Side-chain changes in a minibinder directed at the chi subunit of DNA polymerase III

The target was the chi subunit of DNA polymerase III from Pseudomonadota.

Target sequence: MTKIDFYVGKTHGLQARLMLACKVVVKAYQQQMHTYIHTDSATTSQRLDDLLWTFNDLLFIPHALAPVREQNELILIGHDHEPMENCGLLINLSNEVPGFFSRFERLAEILDQEEPVIHAGRKRYQFYRDRGYNLDYHQLKI

Starting binder sequence: NLTPAELAKRGHIRKEFHKFGRRAGFEADMEKVEKLYDFIEEKRGDITKITEDQLEEVFEEFVEENRQ

Modelled complex:
Amino acid sequence: MTKIDFYVGKTHGLQARLMLACKVVVKAYQQQMHTYIHTDSATTSQRLDDLLWTFNDLLFIPHALAPVREQNELILIGHDHEPMENCGLLINLSNEVPGFFSRFERLAEILDQEEPVIHAGRKRYQFYRDRGYNLDYHQLKI
Amino acid sequence: NLTPAELAKRGHIRKEFHKFGRRAGFEADMEKVEKLYDFIEEKRGDITKITEDQLEEVFEEFVEENRQ
């Protein structure tokens, strides 16, 4: 049964949420976890792809945009994509419950202080809670 | 300290080197990426001015010298 962690940052704006997602990806990569980042648009997926290559010059985190011809990347980013294999960690940057979330061992929900993000996040938290999922809530200082 | 342009170019080089390594059967890691930056500066000069064609050539040269 998927273990779900909510990470709630203190910042506003998409850029800070993308940076938080990058930090989560670093930890997952260090643990050799297959990770899929689900975004709400091609634009957001491309921004995160670029950011993962550039956010820290001391890191090399191989990744690709889904769909890929071969699913051999440890880290994948996508929108309108439904992973069928290597379902380790799901990072949700969208405002909806991903329909495929239960295939994953773990789900990280990335929130910030933007009102629409908080509002949608509260609905997803209730959705998971009402269905008996293991939930943890982390109020971040960043 | 790296400028925004240098950071962006290094990020682009990491992306393109990853793609090249996949095609060439070459496993890259941060150690090899650090060596690659030095190799590019040595063979082609200012890393921020390297063209895409030059990058492909230098990747071929680097992989040839560093394949295990």

All structures and outcomes described here were predicted by computation, and none was measured in an experiment.

The first candidate carried K15I, and its computed binding went down sharply. In the starting design, K15 on the binder's first helix formed a salt bridge with target D49 and lay against target W53. Isoleucine cannot pair with an acid, which may explain the loss, but the candidate could not be placed reliably on the target. The starting design remained the parent, the design to which each new change was applied.

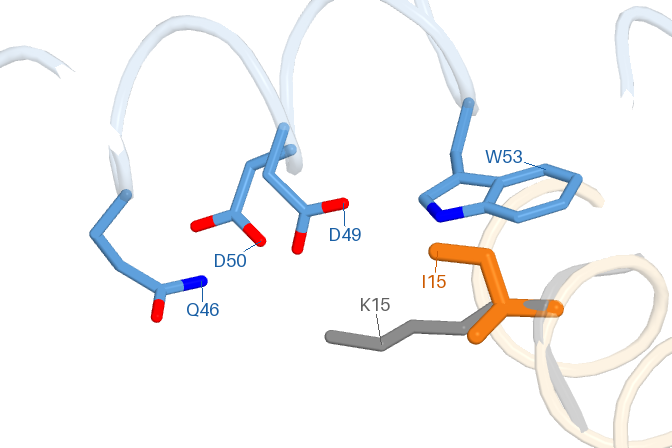
K15I overlaid on the parent's pose, with the old side chain in gray, the new one in orange, and target Q46, D49, D50 and W53 in blue. In every panel, a dashed line is a polar contact in that particular model; a bond that most other predictions lack is treated as absent in the text.

F59M, in the binder's third helix, was predicted to be advantageous. Neither phenylalanine nor methionine made a consistent contact with the target. Binder R10 now rested against its salt-bridge partner, target D57, but the contacts did not otherwise explain the gain. This candidate became the parent.

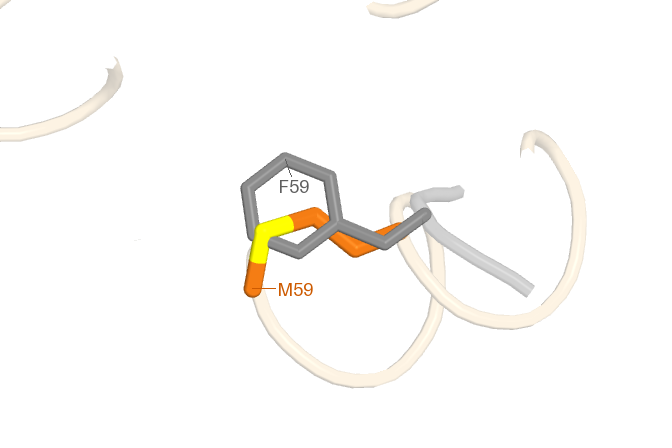
F59M, with no target residue near enough to be drawn.

When R14F and K15R were introduced together, computed binding fell steeply. Binder R14 had hydrogen-bonded to the backbone of target W53, packed against target W53 and F60, and paired with target D57, while K15 bridged to target D49 and D50. No dependable complex was obtained. Since K15R preserved the charge, R14F seemed the likelier cause, although the two were not separated.

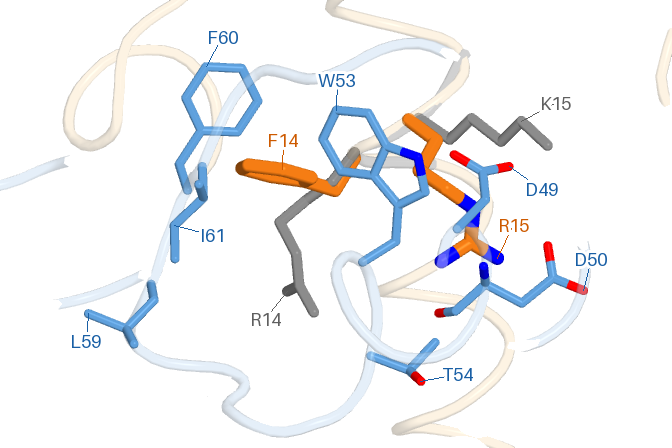
R14F and K15R overlaid on the parent's pose, near target D49, D50, W53 and F60.

The combination of R10E and A28S was predicted to be severely damaging, and it left the binder's placement uncertain. R10E put an acid where arginine had paired with target D57, and A28S made a loop residue lying against target F60 more polar. Charge repulsion was a plausible cause, but either change could have contributed.

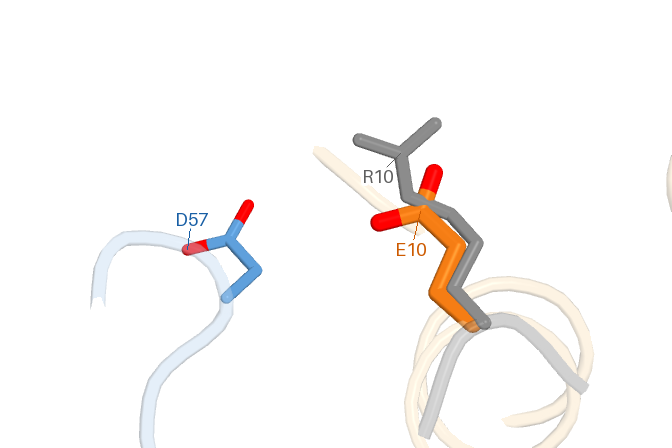
R10E beside target D57.

With R14K, computed binding went up markedly. The lysine gave up arginine's salt bridge to target D57 but kept the packing against target W53 and F60, and its hydrogen bonding extended from the backbone of target W53 to that of N56, D57 and L59. Its compact ammonium group probably fitted among these backbone carbonyls better than the broad, flat guanidinium group had. R14K was carried forward with F59M.

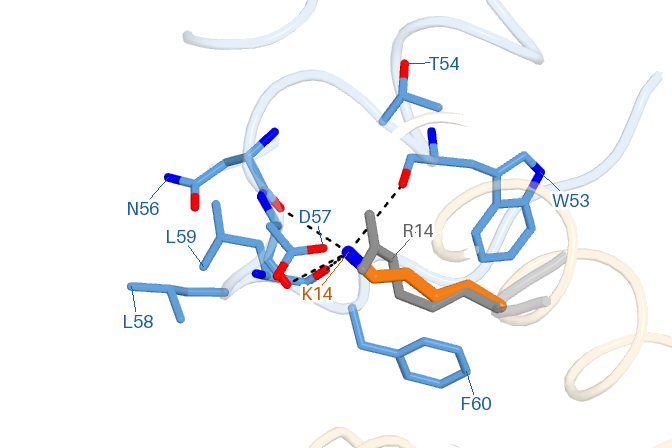
R14K among target W53, N56, D57, L59 and F60.

K15I was then made in this new parent, where it was again predicted to be highly damaging. No reliable arrangement of the two chains emerged. The improvement at position 14 apparently could not compensate for removing the lysine that joined target D49 and W53.

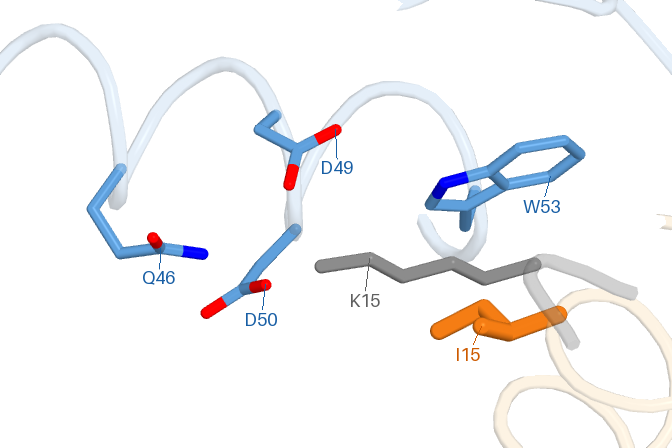
K15I facing target Q46, D49, D50 and W53.

The next candidate combined K15D with D29P, and computed binding dropped far below the parent's. Its position on the target was unresolved. An aspartate at position 15 would be expected to repel target D49, while proline might have distorted the binder loop in which D29 grazed target F60. Their shares of the loss could not be distinguished.

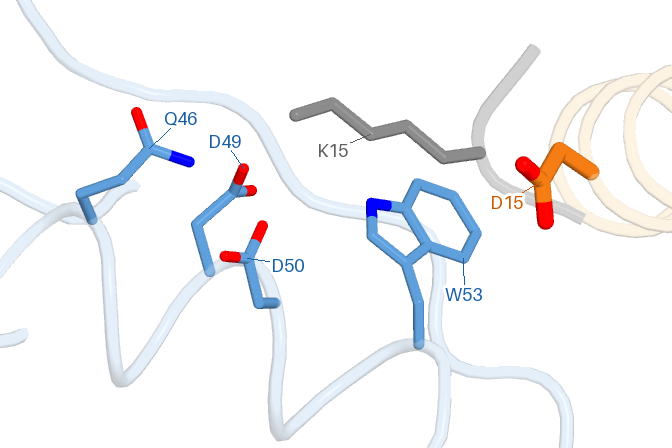
K15D near target Q46, D49, D50 and W53.

Pairing L2Y with V33P lowered computed binding greatly. Y2 packed against target D57, which leucine had only brushed, and P33 met target L58 and L59 in place of valine's partner, F60. Binder M30 lost its packing with target L58 and L59, and K14 lost its hydrogen bond to the target D57 backbone. Proline lacks the amide hydrogen that a helix relies on and may have disturbed the second helix, though its effect was not isolated.

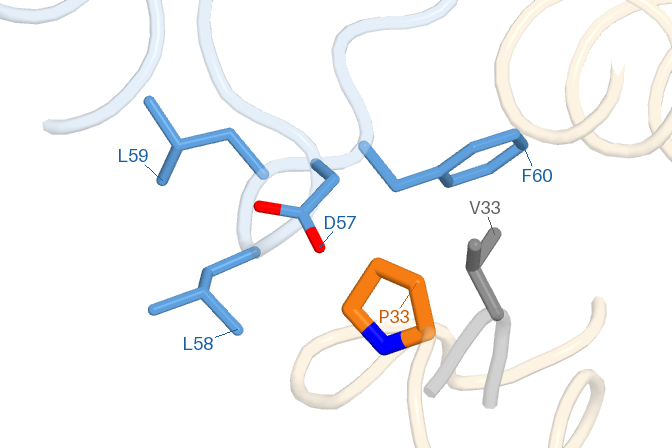
V33P with the parent overlaid on the new pose, beside target D57, L58, L59 and F60.

Together, L2H and R22H were predicted to be tolerated, with little difference from the parent. H2, like leucine, scarcely reached target D57. H22 stayed against target Q71 but lacked arginine's salt bridge to target E73, against which binder H18 now packed. The bridge therefore seemed dispensable. Neither change was kept.

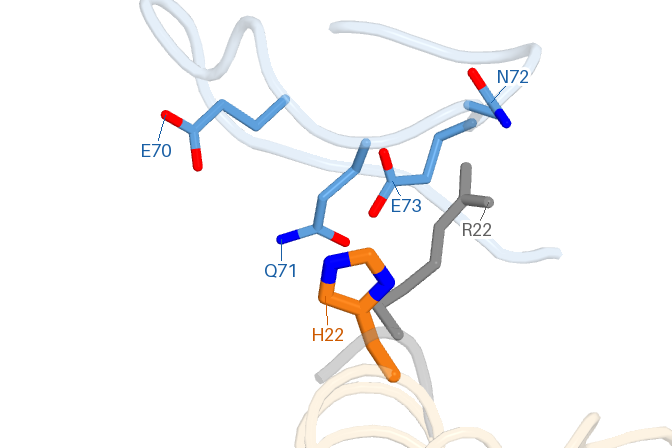
R22H alongside target E70, Q71, N72 and E73.

For D29I, computed binding went down. Both side chains made only glancing contact with target F60, so the added hydrophobic surface brought no new packing there. Binder L2 settled against target D57, but K14 lost its hydrogen bond to that residue's backbone, suggesting that the loop change acted indirectly.

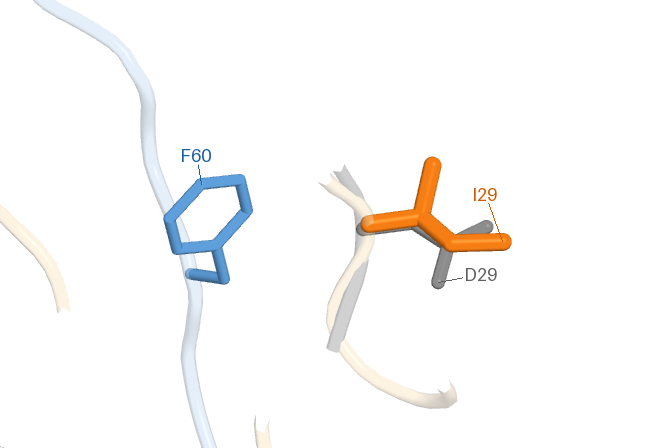
D29I next to target F60.

R22S left computed binding essentially unchanged. Serine retained the contact with target Q71, the salt bridge to target E73 disappeared, and binder H18 again packed against E73. This single change supported the inference that the bridge either added little or was offset by the H18 contact. The parent was retained.

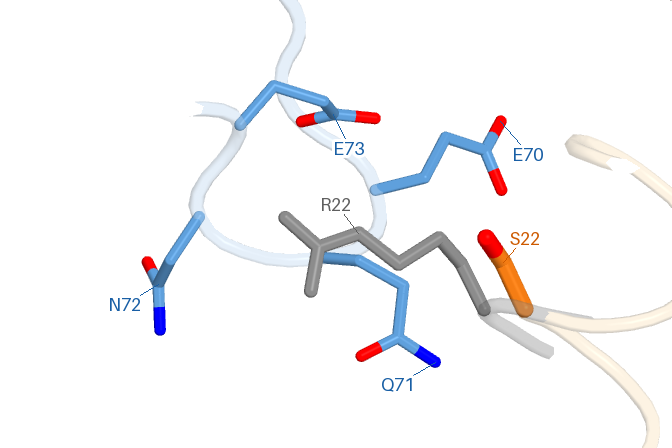
R22S with target E70, Q71, N72 and E73.

A candidate bearing L7I and R22I was predicted to be advantageous. Packing at position 7 moved from target D57 to T54, and I22 lay against target N72 in place of arginine's contacts with Q71 and E73. Binder L2 and H18 gained packing with target D57 and E73, respectively. Branched nonpolar side chains may have seated the first helix better, but neither change could be credited alone. Both passed into the new parent.

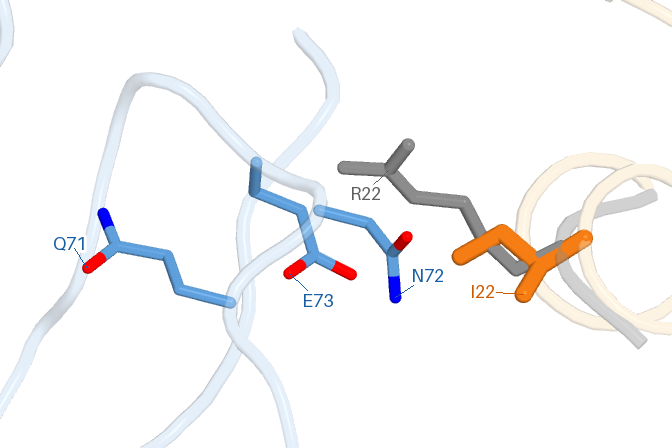
R22I beside target Q71, N72 and E73.

I7T was predicted to be tolerated, offering no clear gain, and was not adopted. Threonine only skimmed target T54, where isoleucine had packed, so close nonpolar contact at this position appeared to matter little.

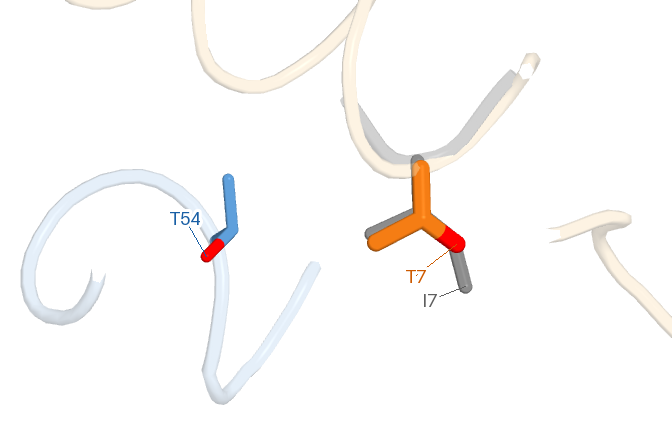
I7T next to target T54.

With K15W, computed binding decreased by a wide margin. Tryptophan still lay against target W53, but the salt bridge to target D49 was gone. Binder K14 also lost its hydrogen bond to the W53 backbone, and I22 shifted from target N72 to Q71. Besides removing the charge, the bulky ring may have unsettled the neighbouring lysine.

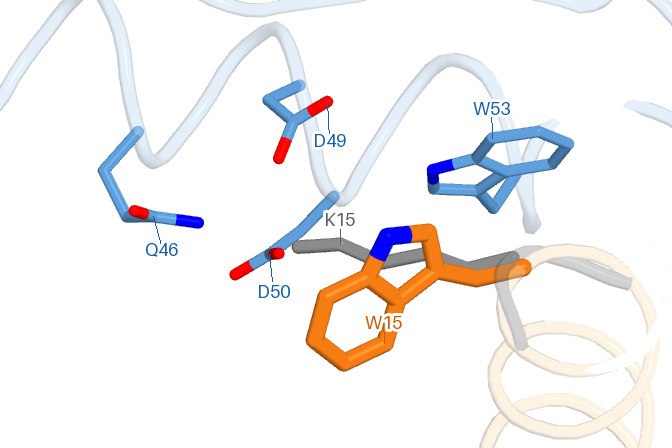
K15W facing target Q46, D49, D50 and W53.

L2N was predicted to be damaging. In this parent, L2 packed against target D57, whereas asparagine made only marginal contact. No other contact changed, suggesting that the leucine's packing was useful in this background.

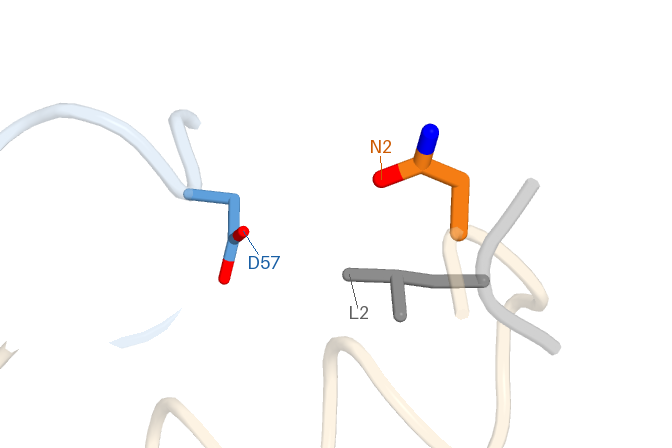
L2N beside target D57.

Introducing G11F with K14M sent computed binding down sharply, and no trustworthy bound structure resulted. Methionine could not donate the hydrogen bonds that K14 had made to the target backbone. G11 had sat close to target W53 and T54, where a phenyl ring might not fit. Either change could have accounted for the loss.

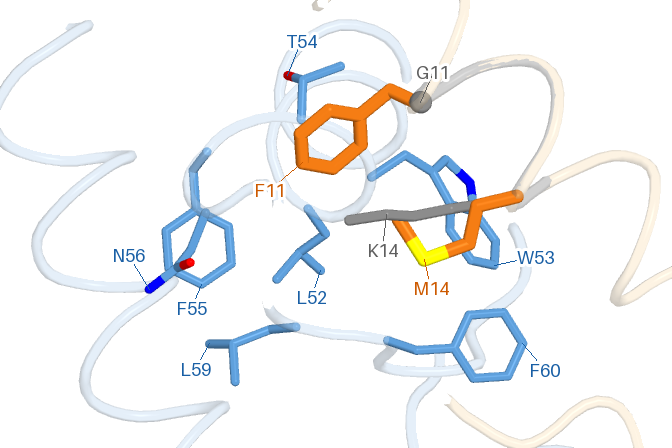
G11F and K14M overlaid on the parent's pose, near target W53, T54, N56, L59 and F60.

K15V was predicted to be strongly damaging. Valine preserved the packing against target W53 but not the salt bridge to target D49, and binder I22 again moved from target N72 to Q71. Because K14 kept its hydrogen bonds this time, the result pointed to the missing positive charge, a feature shared with isoleucine, aspartate and tryptophan at position 15.

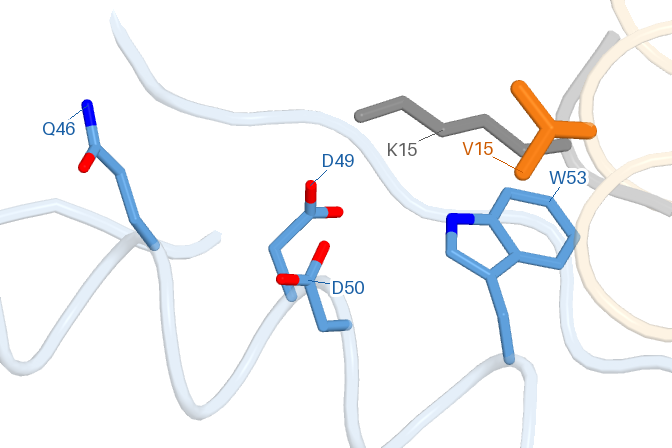
K15V near target Q46, D49, D50 and W53.

The best design overall carried L7I, R14K, R22I and F59M. Its interface was modelled with confidence, and its computed binding was far above that of the starting design.

Final binder sequence: NLTPAEIAKRGHIKKEFHKFGIRAGFEADMEKVEKLYDFIEEKRGDITKITEDQLEEVMEEFVEENRQ

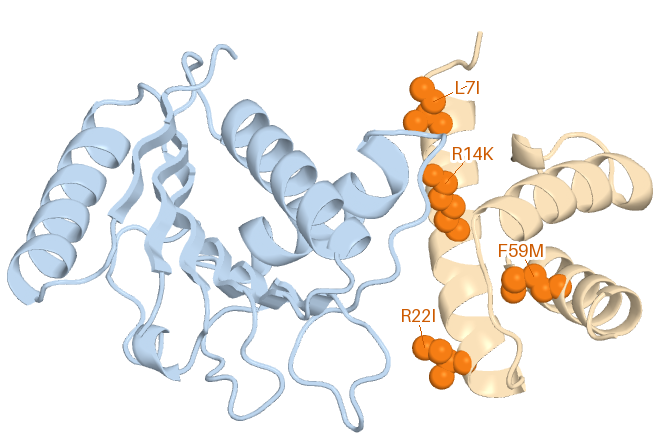
The final complex, with the target in pale blue, the binder in pale orange, and the side chains that differ from the start as orange spheres.

Taken together, the predictions favored a binder that covered target W53 and F60 and presented adjacent lysines from its first helix. Lysine at position 14 reached the target backbone at W53, N56, D57 and L59 and was much preferred to arginine. Lysine at position 15 paired with target D49 while lying against W53, and nonpolar packing alone did not replace it. Around them, binder R10 paired with target D57, H18 contacted target W53, F60, P62 and E73, and the nonpolar A28, M30 and V33 covered the target loop from L58 to F60, although none of these was varied alone. Leucine was preferred to asparagine at position 2 and, away from the interface, methionine to phenylalanine at position 59. Positions 7 and 22 were permissive, with isoleucine at both a favorable combination.

The predictions argued against removing the positive charge at position 15 or placing isoleucine at position 29. With less certainty, because these changes came in pairs, they also disfavored a nonpolar residue at position 14, an acid at position 10, a bulky ring at position 11 and proline within the second helix.